# Mutating a minibinder against ribonuclease VapC

The target is ribonuclease VapC from Pseudomonadota: MAIDTNVLVRLFVNDDEAQQNAAVELLAQAESVIIPTTVLIETVWVLNRSYKIPLADILALLRDFVSSVPKLVVQENEIEAGFAVMERNGDFADGINAFNGAMLGAEQFATFDKQAAKLLQETGVKTLLLK

The starting design is a helical minibinder of 94 residues: MSEKAEEFKRFLYEIIKRVGRSNLPPRIRIMLIVLVFRMISLFEAGTSDLGKELRKEAEKYDLKDEKDREKLAKIVYELAGEEGKRVLEERARQ

The two are predicted to dock like this:
Amino acid sequence: MAIDTNVLVRLFVNDDEAQQNAAVELLAQAESVIIPTTVLIETVWVLNRSYKIPLADILALLRDFVSSVPKLVVQENEIEAGFAVMERNGDFADGINAFNGAMLGAEQFATFDKQAAKLLQETGVKTLLLK
Amino acid sequence: MSEKAEEFKRFLYEIIKRVGRSNLPPRIRIMLIVLVFRMISLFEAGTSDLGKELRKEAEKYDLKDEKDREKLAKIVYELAGEEGKRVLEERARQ
């Protein structure tokens, strides 16, 4: 079974007790739970921007969650690329976007963001900083 | 595997719901929820020190008895706190 962003967020935050209980029951009942990479990207954003949780804490929580719970199925290579950028205080999505671009044959990743370009280069991604 | 093991697993999912509706700060609440999920996985595997301890604790209590459920809940919270502290200390050494 695959889940959307609202299901994953409700698992962690109690804006609606009934929805949180339903999300927990889904995880209890399912043999496997697929978390799409785009769902993880959006969840990081929601937890950081809407719930004011620091990115370092979100990294630790999500890394522990996906590694500790065997029924969770994720695109491991994609999320590891995102985690590598988050370890350097960068944006989770930038690591994933650069990884996916490379997997589709891109020789480099273009961005307007100086910090993103610097951090991606430190992870081994060839980047083009646009003005 | 056993009927009692499945009952204890369900109890841990009920603990997750209880944490979810608590008044804890959101950061701590999320951290505890993740730790209890981790404990469920370690309980199922039964190979880690914490997983083995959880299996021992599960056998001590009758989950049909309210007093036993509350005693076990306190033990689960304490073990989750100890595991969370251990994980944070491990990261600090890196």

The site is a largely helical surface of VapC, where hydrophobic residues such as Phe12, Leu27, Leu61 and Phe65 lie alongside the acidic Glu25, Asp57 and Asp64. The binder meets it mainly with helices 1 and 2. All structures and binding outcomes here are computational estimates, and none has been measured. Each variant is built on and compared with the reference, the best design up to that point.

## R10E and E78K

Binder Arg10, in helix 1, forms a salt bridge with target Glu25, while Glu78 in helix 4 has no stable contact. With both charges reversed, predicted affinity decreases. Neither new residue engages VapC. The lost bridge is a plausible cause, though the mutations are not separated.

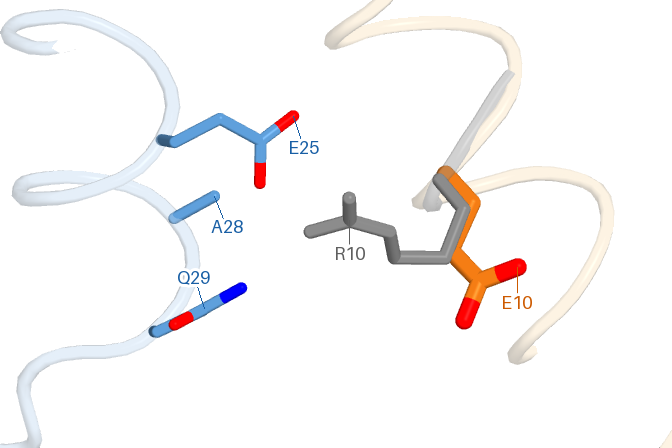
R10E near target Glu25, Ala28 and Gln29, with the old side chain gray, the new one orange and target residues blue. Each close-up shows one of several predicted models, with close polar atoms joined by dashes; the text counts only contacts that most of the models share.

## K17E and R27M

Lys17 in binder helix 1 lies against target Asn21 and Val24 and pairs with Glu25. Arg27 in helix 2 pairs with target Asp57. The variant is predicted to bind far worse. Both replacements keep some packing, but both salt bridges vanish, and the new glutamate probably sits poorly beside target Glu25.

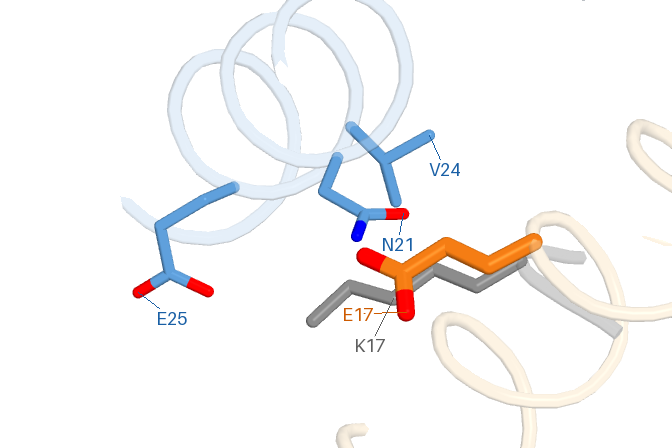
K17E with target Asn21, Val24 and Glu25.

## P26L

Binder Pro26, early in helix 2, makes no lasting contact with VapC. Leucine here is predicted to boost binding. It reaches target Tyr51 and Ile53, apparently extending the hydrophobic interface, while binder Val34 gains target Leu61. This variant becomes the reference.

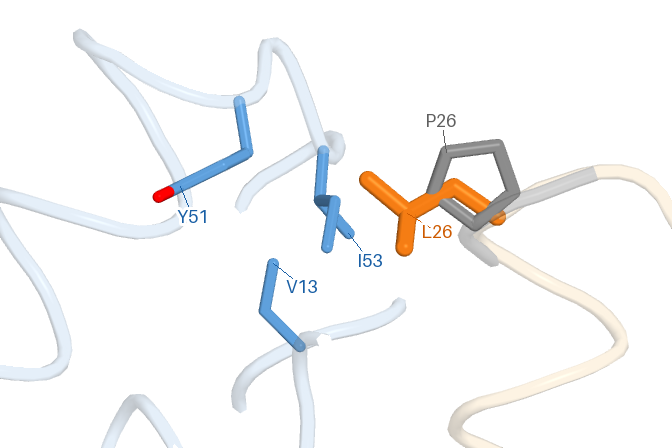
P26L with target Val13, Tyr51 and Ile53.

## A5E and V87L

Neither Ala5 in binder helix 1 nor Val87 in helix 4 steadily touches the target. Predicted affinity increases, and both mutations are retained. Glu5 makes no contact, but the longer Leu87 meets target Ala60, Leu61 and Asp64. Binder Leu88 and Ile30 also gain contacts. Added packing may explain the gain, although neither mutation is tested alone.

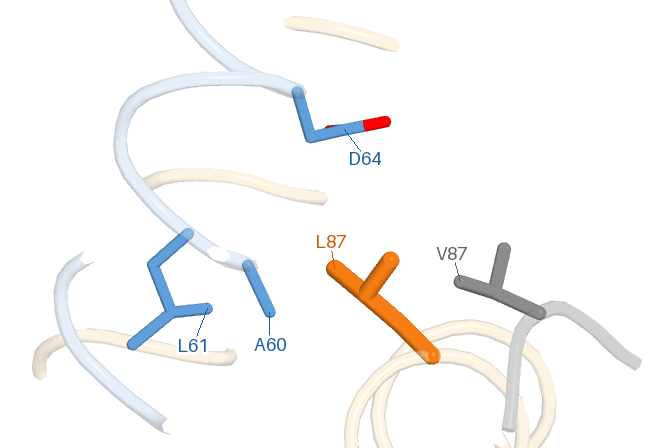
V87L with target Ala60, Leu61 and Asp64.

## R10Q

This mutation neutralizes binder Arg10, the partner of target Glu25. Predicted affinity decreases sharply. Glutamine finds no stable contact, suggesting that the positive charge matters. Why this costs more than the earlier paired reversal is unclear.

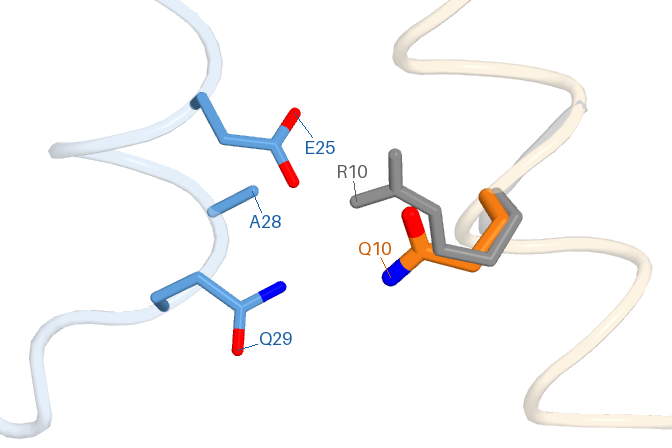
R10Q near target Glu25, Ala28 and Gln29.

## R38A

Arg38 in binder helix 2 now bridges to target Asp64 and rests on Ser68. Truncating it is predicted to diminish binding greatly. Alanine only grazes target Ser68 and Val69, and binder Ile30 and Leu87 lose contacts too. A long polar side chain seems to secure this edge.

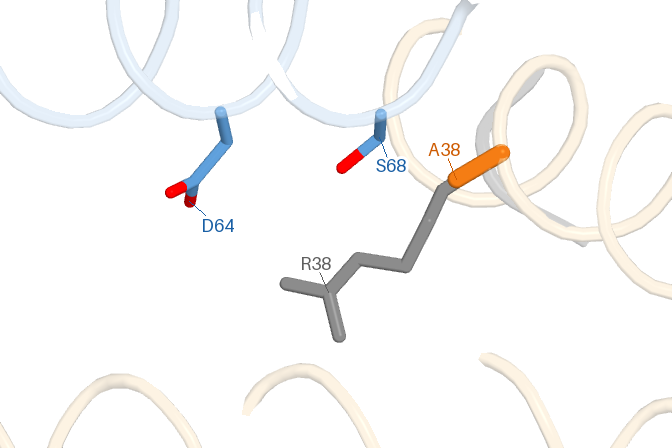
R38A with target Asp64 and Ser68.

## R21L

Binder Arg21, at the end of helix 1, only brushes target Asn14, Glu17 and Gln20. The leucine variant underperforms badly in silico. Leu21 packs against target Glu17, while the bridge to Asp64 passes from binder Arg38 to Arg91. This polar, acidic corner may favor a positive charge even without close contact.

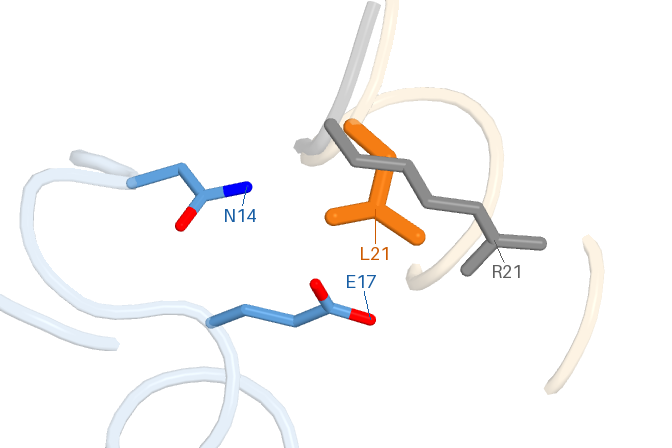
R21L with target Asn14 and Glu17.

## I30M and F37L

In binder helix 2, Ile30 touches target Phe12, Ile53 and Leu61, and Phe37 touches Leu11, Leu27 and Phe65. The double mutant outperforms the reference in silico and replaces it. Met30 keeps the same partners, and Leu37 trades target Leu11 for Val69. Binder Arg38 now hydrogen-bonds to target Ser68, leaving Asp64 to binder Arg91. The helix may seat better, but the credit cannot be divided.

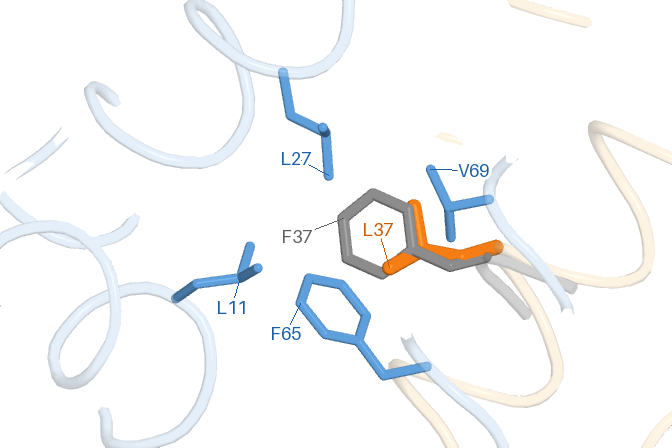
F37L with target Leu11, Leu27, Phe65 and Val69.

## L26F and L87M

Binder Leu26 contacts target Val13, Tyr51 and Ile53, whereas Leu87 now barely reaches Asp64. Together the mutations are predicted to diminish binding severely. Phe26 leaves target Val13 and Tyr51 for Phe12 and Leu61, both of which binder Val34 loses. Met87 stays marginal. The ring may crowd its neighbors.

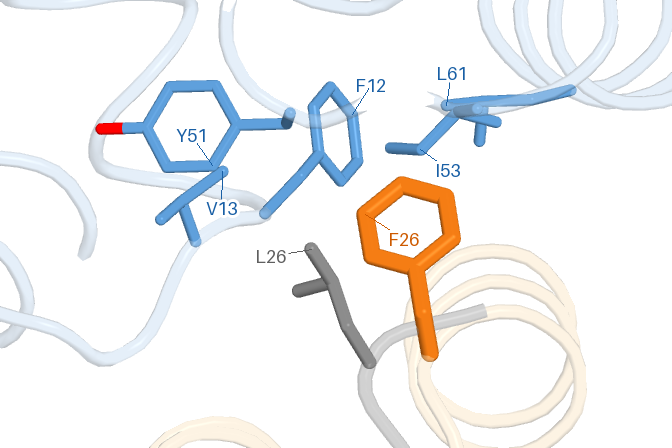
L26F with target Phe12, Val13, Tyr51, Ile53 and Leu61.

## E14K and R21S

Glu14 in binder helix 1 sits near the like-charged target Glu25, and Arg21 skims Asn14, Glu17 and Gln20. Predicted affinity decreases steeply. Lys14 gains no partner, and Ser21 hardly touches VapC. Any relief of repulsion may be outweighed by the loss of Arg21, consistent with R21L.

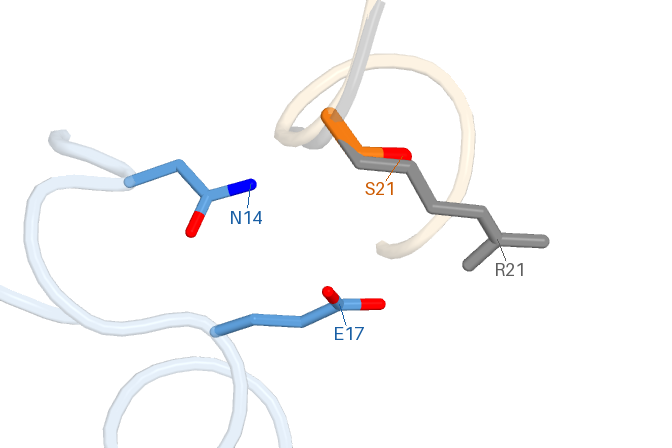
R21S with target Asn14 and Glu17.

## I16L and S41V

Ile16 in binder helix 1 rests on target Val24. Ser41 in helix 2 hydrogen-bonds to the backbone of target Ser68 and touches Pro70. This variant is predicted to bind much worse, and the binder shifts position. Leu16 scarcely reaches Val24, while Val41 meets target Leu27, Pro70 and Lys71 but has no hydroxyl for the hydrogen bond. Either loss could unsettle the pose.

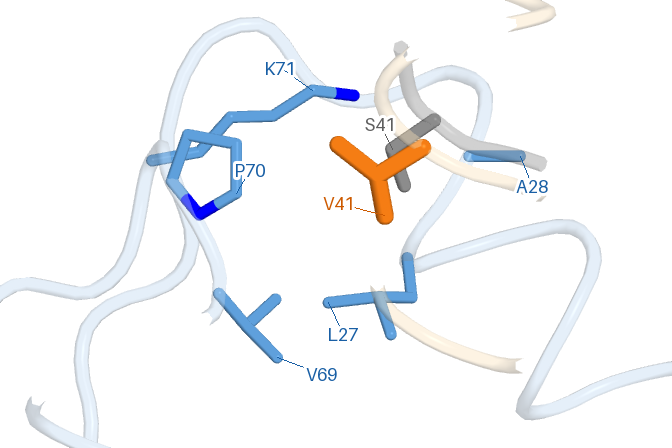
S41V with target Leu27, Pro70 and Lys71, the old binder laid onto the new pose.

## G20T

Binder Gly20, late in helix 1, makes a backbone hydrogen bond to target Asn14. With threonine, predicted affinity decreases markedly. That bond survives and another forms with target Gln20, so the contacts do not explain the loss. Perhaps the backbone needs a conformation that favors glycine.

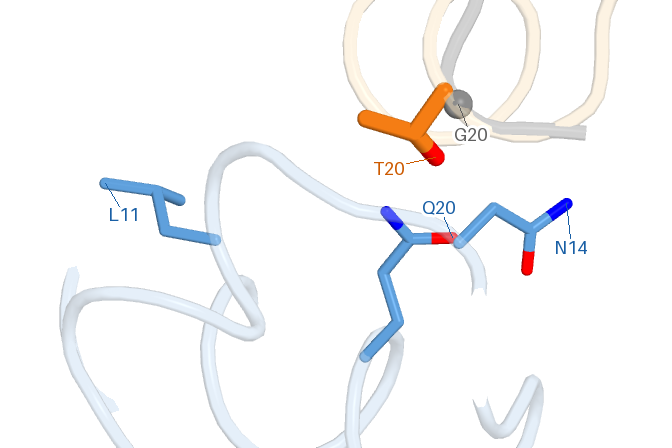
G20T with target Leu11, Asn14 and Gln20.

## M30Q

Binder Met30 lies among target Phe12, Ile53 and Leu61. The similarly sized glutamine is predicted to bind worse. It hydrogen-bonds to the backbone of Phe12 but loses Ile53, and binder Leu26 loses its packing. One hydrogen bond probably cannot repay burying an amide in this hydrophobic patch.

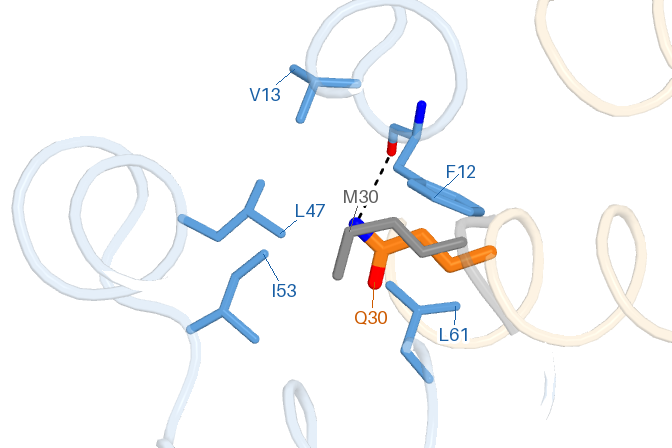
M30Q with target Phe12, Ile53 and Leu61.

## R27L and L37F

Binder Arg27 pairs with target Asp57, and Leu37 contacts target Leu27, Phe65 and Val69. Predicted affinity is essentially unchanged, so the reference stands. The new leucine touches Asp57 without a salt bridge, and Phe37 adds target Leu11. The bridge appears dispensable, unless the effects offset each other.

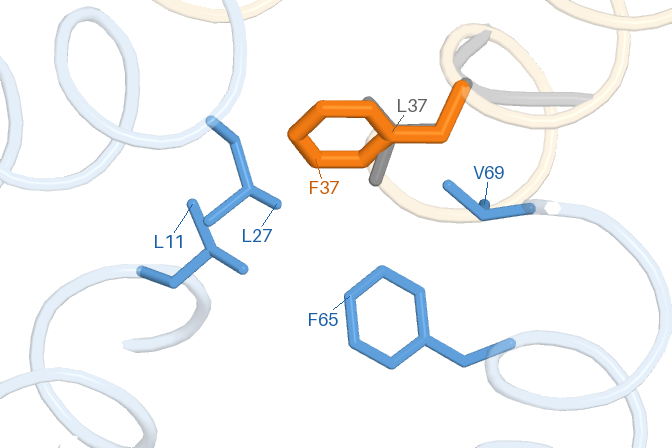
L37F with target Leu11, Leu27, Phe65 and Val69.

## K17H

Binder Lys17 packs along target Asn21 and Val24 and bridges to Glu25. Histidine is predicted to diminish binding strongly. It keeps Val24 and hydrogen-bonds to Asn21, but loses Glu25. Being shorter and mostly neutral, it likely cannot replace the lysine's charge, an inference that also fits K17E.

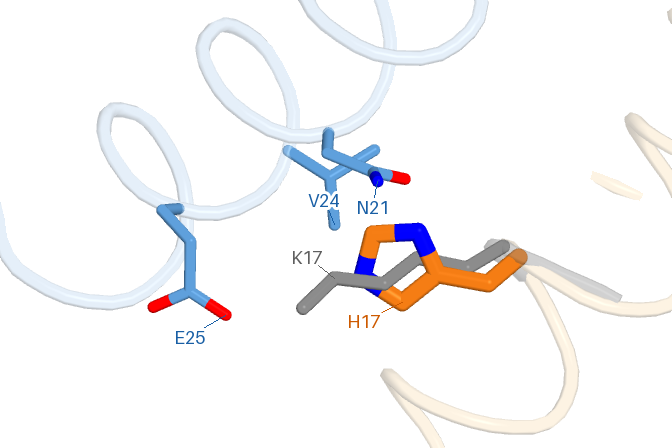
K17H with target Asn21, Val24 and Glu25.

## L26N and R27L

Binder Leu26 covers target Val13, Tyr51 and Ile53, next to the Arg27 bridge with Asp57. The variant performs about as well as the reference in silico and is not kept. Asn26 only grazes target Tyr51, and the bridge is gone, but binder Ser22 and Arg29 pick up target Asn14. These contacts may compensate, so leucine at 26 seems helpful without being essential.

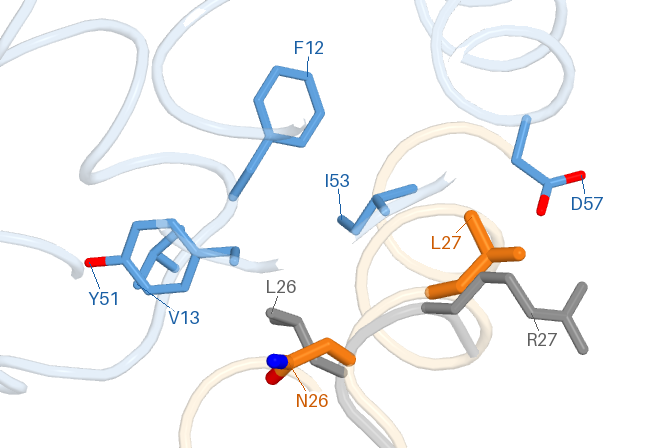
L26N and R27L with target Val13, Tyr51, Ile53 and Asp57.

## Y13N and L37K

Tyr13 in binder helix 1 covers target Val24 and Ala28, and Leu37 sits against target Leu27, Phe65 and Val69. The variant is predicted to bind far worse. No reliable pose emerges, so new contacts cannot be assigned. Shrinking one side chain and charging the other plausibly disrupts their shared hydrophobic surface.

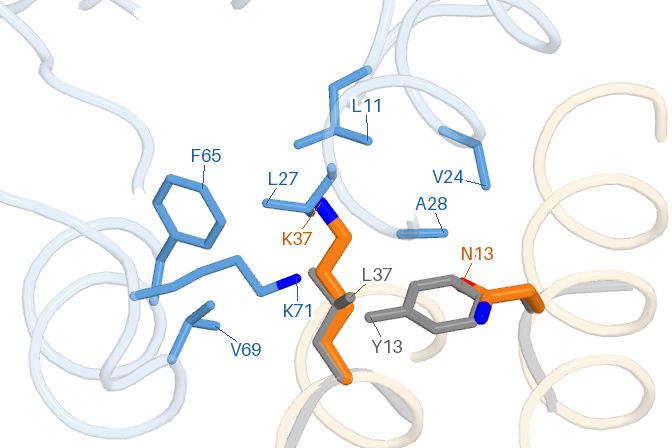
L37K and Y13N laid onto the earlier design's pose, with target Val24, Leu27, Ala28, Phe65 and Val69.

## R21Y and R38L

Binder Arg21 lies loosely by target Asn14, Glu17 and Gln20, and Arg38 hydrogen-bonds to Ser68. Replacing both underperforms by a wide margin in silico. Tyr21 packs against target Asn14 and Glu17 and hydrogen-bonds to Asn21, while Leu38 keeps only packing on Ser68. As with the earlier single mutations, packing seems a poor substitute for these arginines.

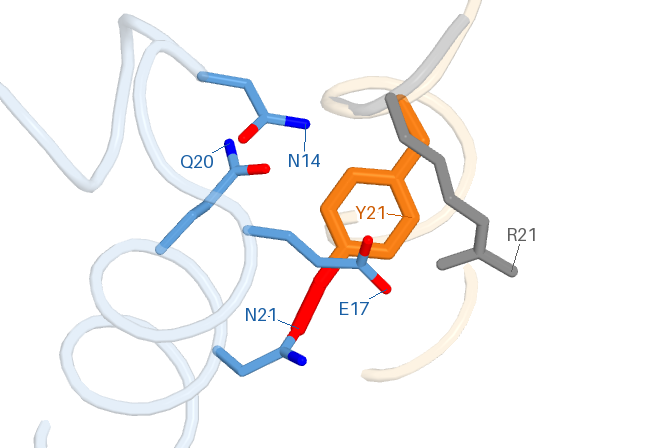
R21Y with target Asn14, Glu17, Gln20 and Asn21.

## E14L and L37F

Binder Glu14 neighbors target Glu25, and Leu37 touches target Leu27, Phe65 and Val69. Predicted affinity decreases substantially. Leu14 has no stable contact, and Phe37 retains target Leu27 and Phe65 but not Val69. Since Phe37 is tolerated alongside R27L, suspicion falls on E14L, though the contacts offer no clear reason.

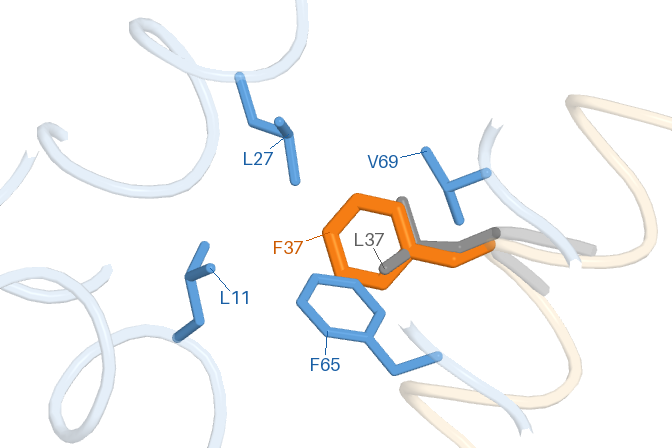
L37F with target Leu11, Leu27, Phe65 and Val69.

## The final design

The best design carries A5E, P26L, I30M, F37L and V87L. It has a confidently modelled interface and is predicted to bind far better than the start.

Its sequence is: MSEKEEEFKRFLYEIIKRVGRSNLPLRIRMMLIVLVLRMISLFEAGTSDLGKELRKEAEKYDLKDEKDREKLAKIVYELAGEEGKRLLEERARQ

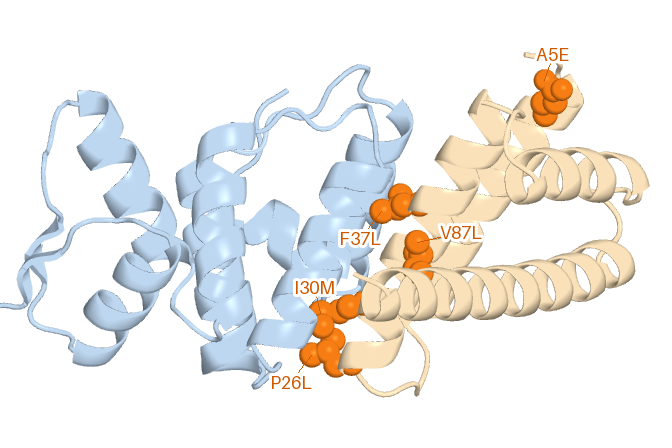
The final complex, with the target pale blue, the binder pale orange and the side chains that differ from the start as orange spheres.

## What VapC asks of a binder

The predictions favor a hydrophobic face on binder helix 2. Leu26 covers target Tyr51 and Ile53, Met30 and Val34 meet Phe12 and Leu61, and Leu37 meets Leu27 and Phe65, where phenylalanine can also fit. On helix 1, binder Tyr13 and Ile16 cover target Val24.

Around this core, they favor positive charge toward target Glu25, from binder Lys17 and Arg10, although Arg10 has no stable contact in the final model. They also favor keeping binder Gly20 and Arg21 near target Asn14 and Glu17, and binder Arg38 and Ser41 as hydrogen-bond partners for target Ser68. The bridge from binder Arg27 to target Asp57 appears optional.

The clearest changes to avoid are a polar residue at binder position 30, threonine at 20, and loss of positive charge at 10, 17, 21 or 38. Paired mutations also caution against a ring at 26, a charge at 37, and replacing Glu14 merely because it lies near a like charge.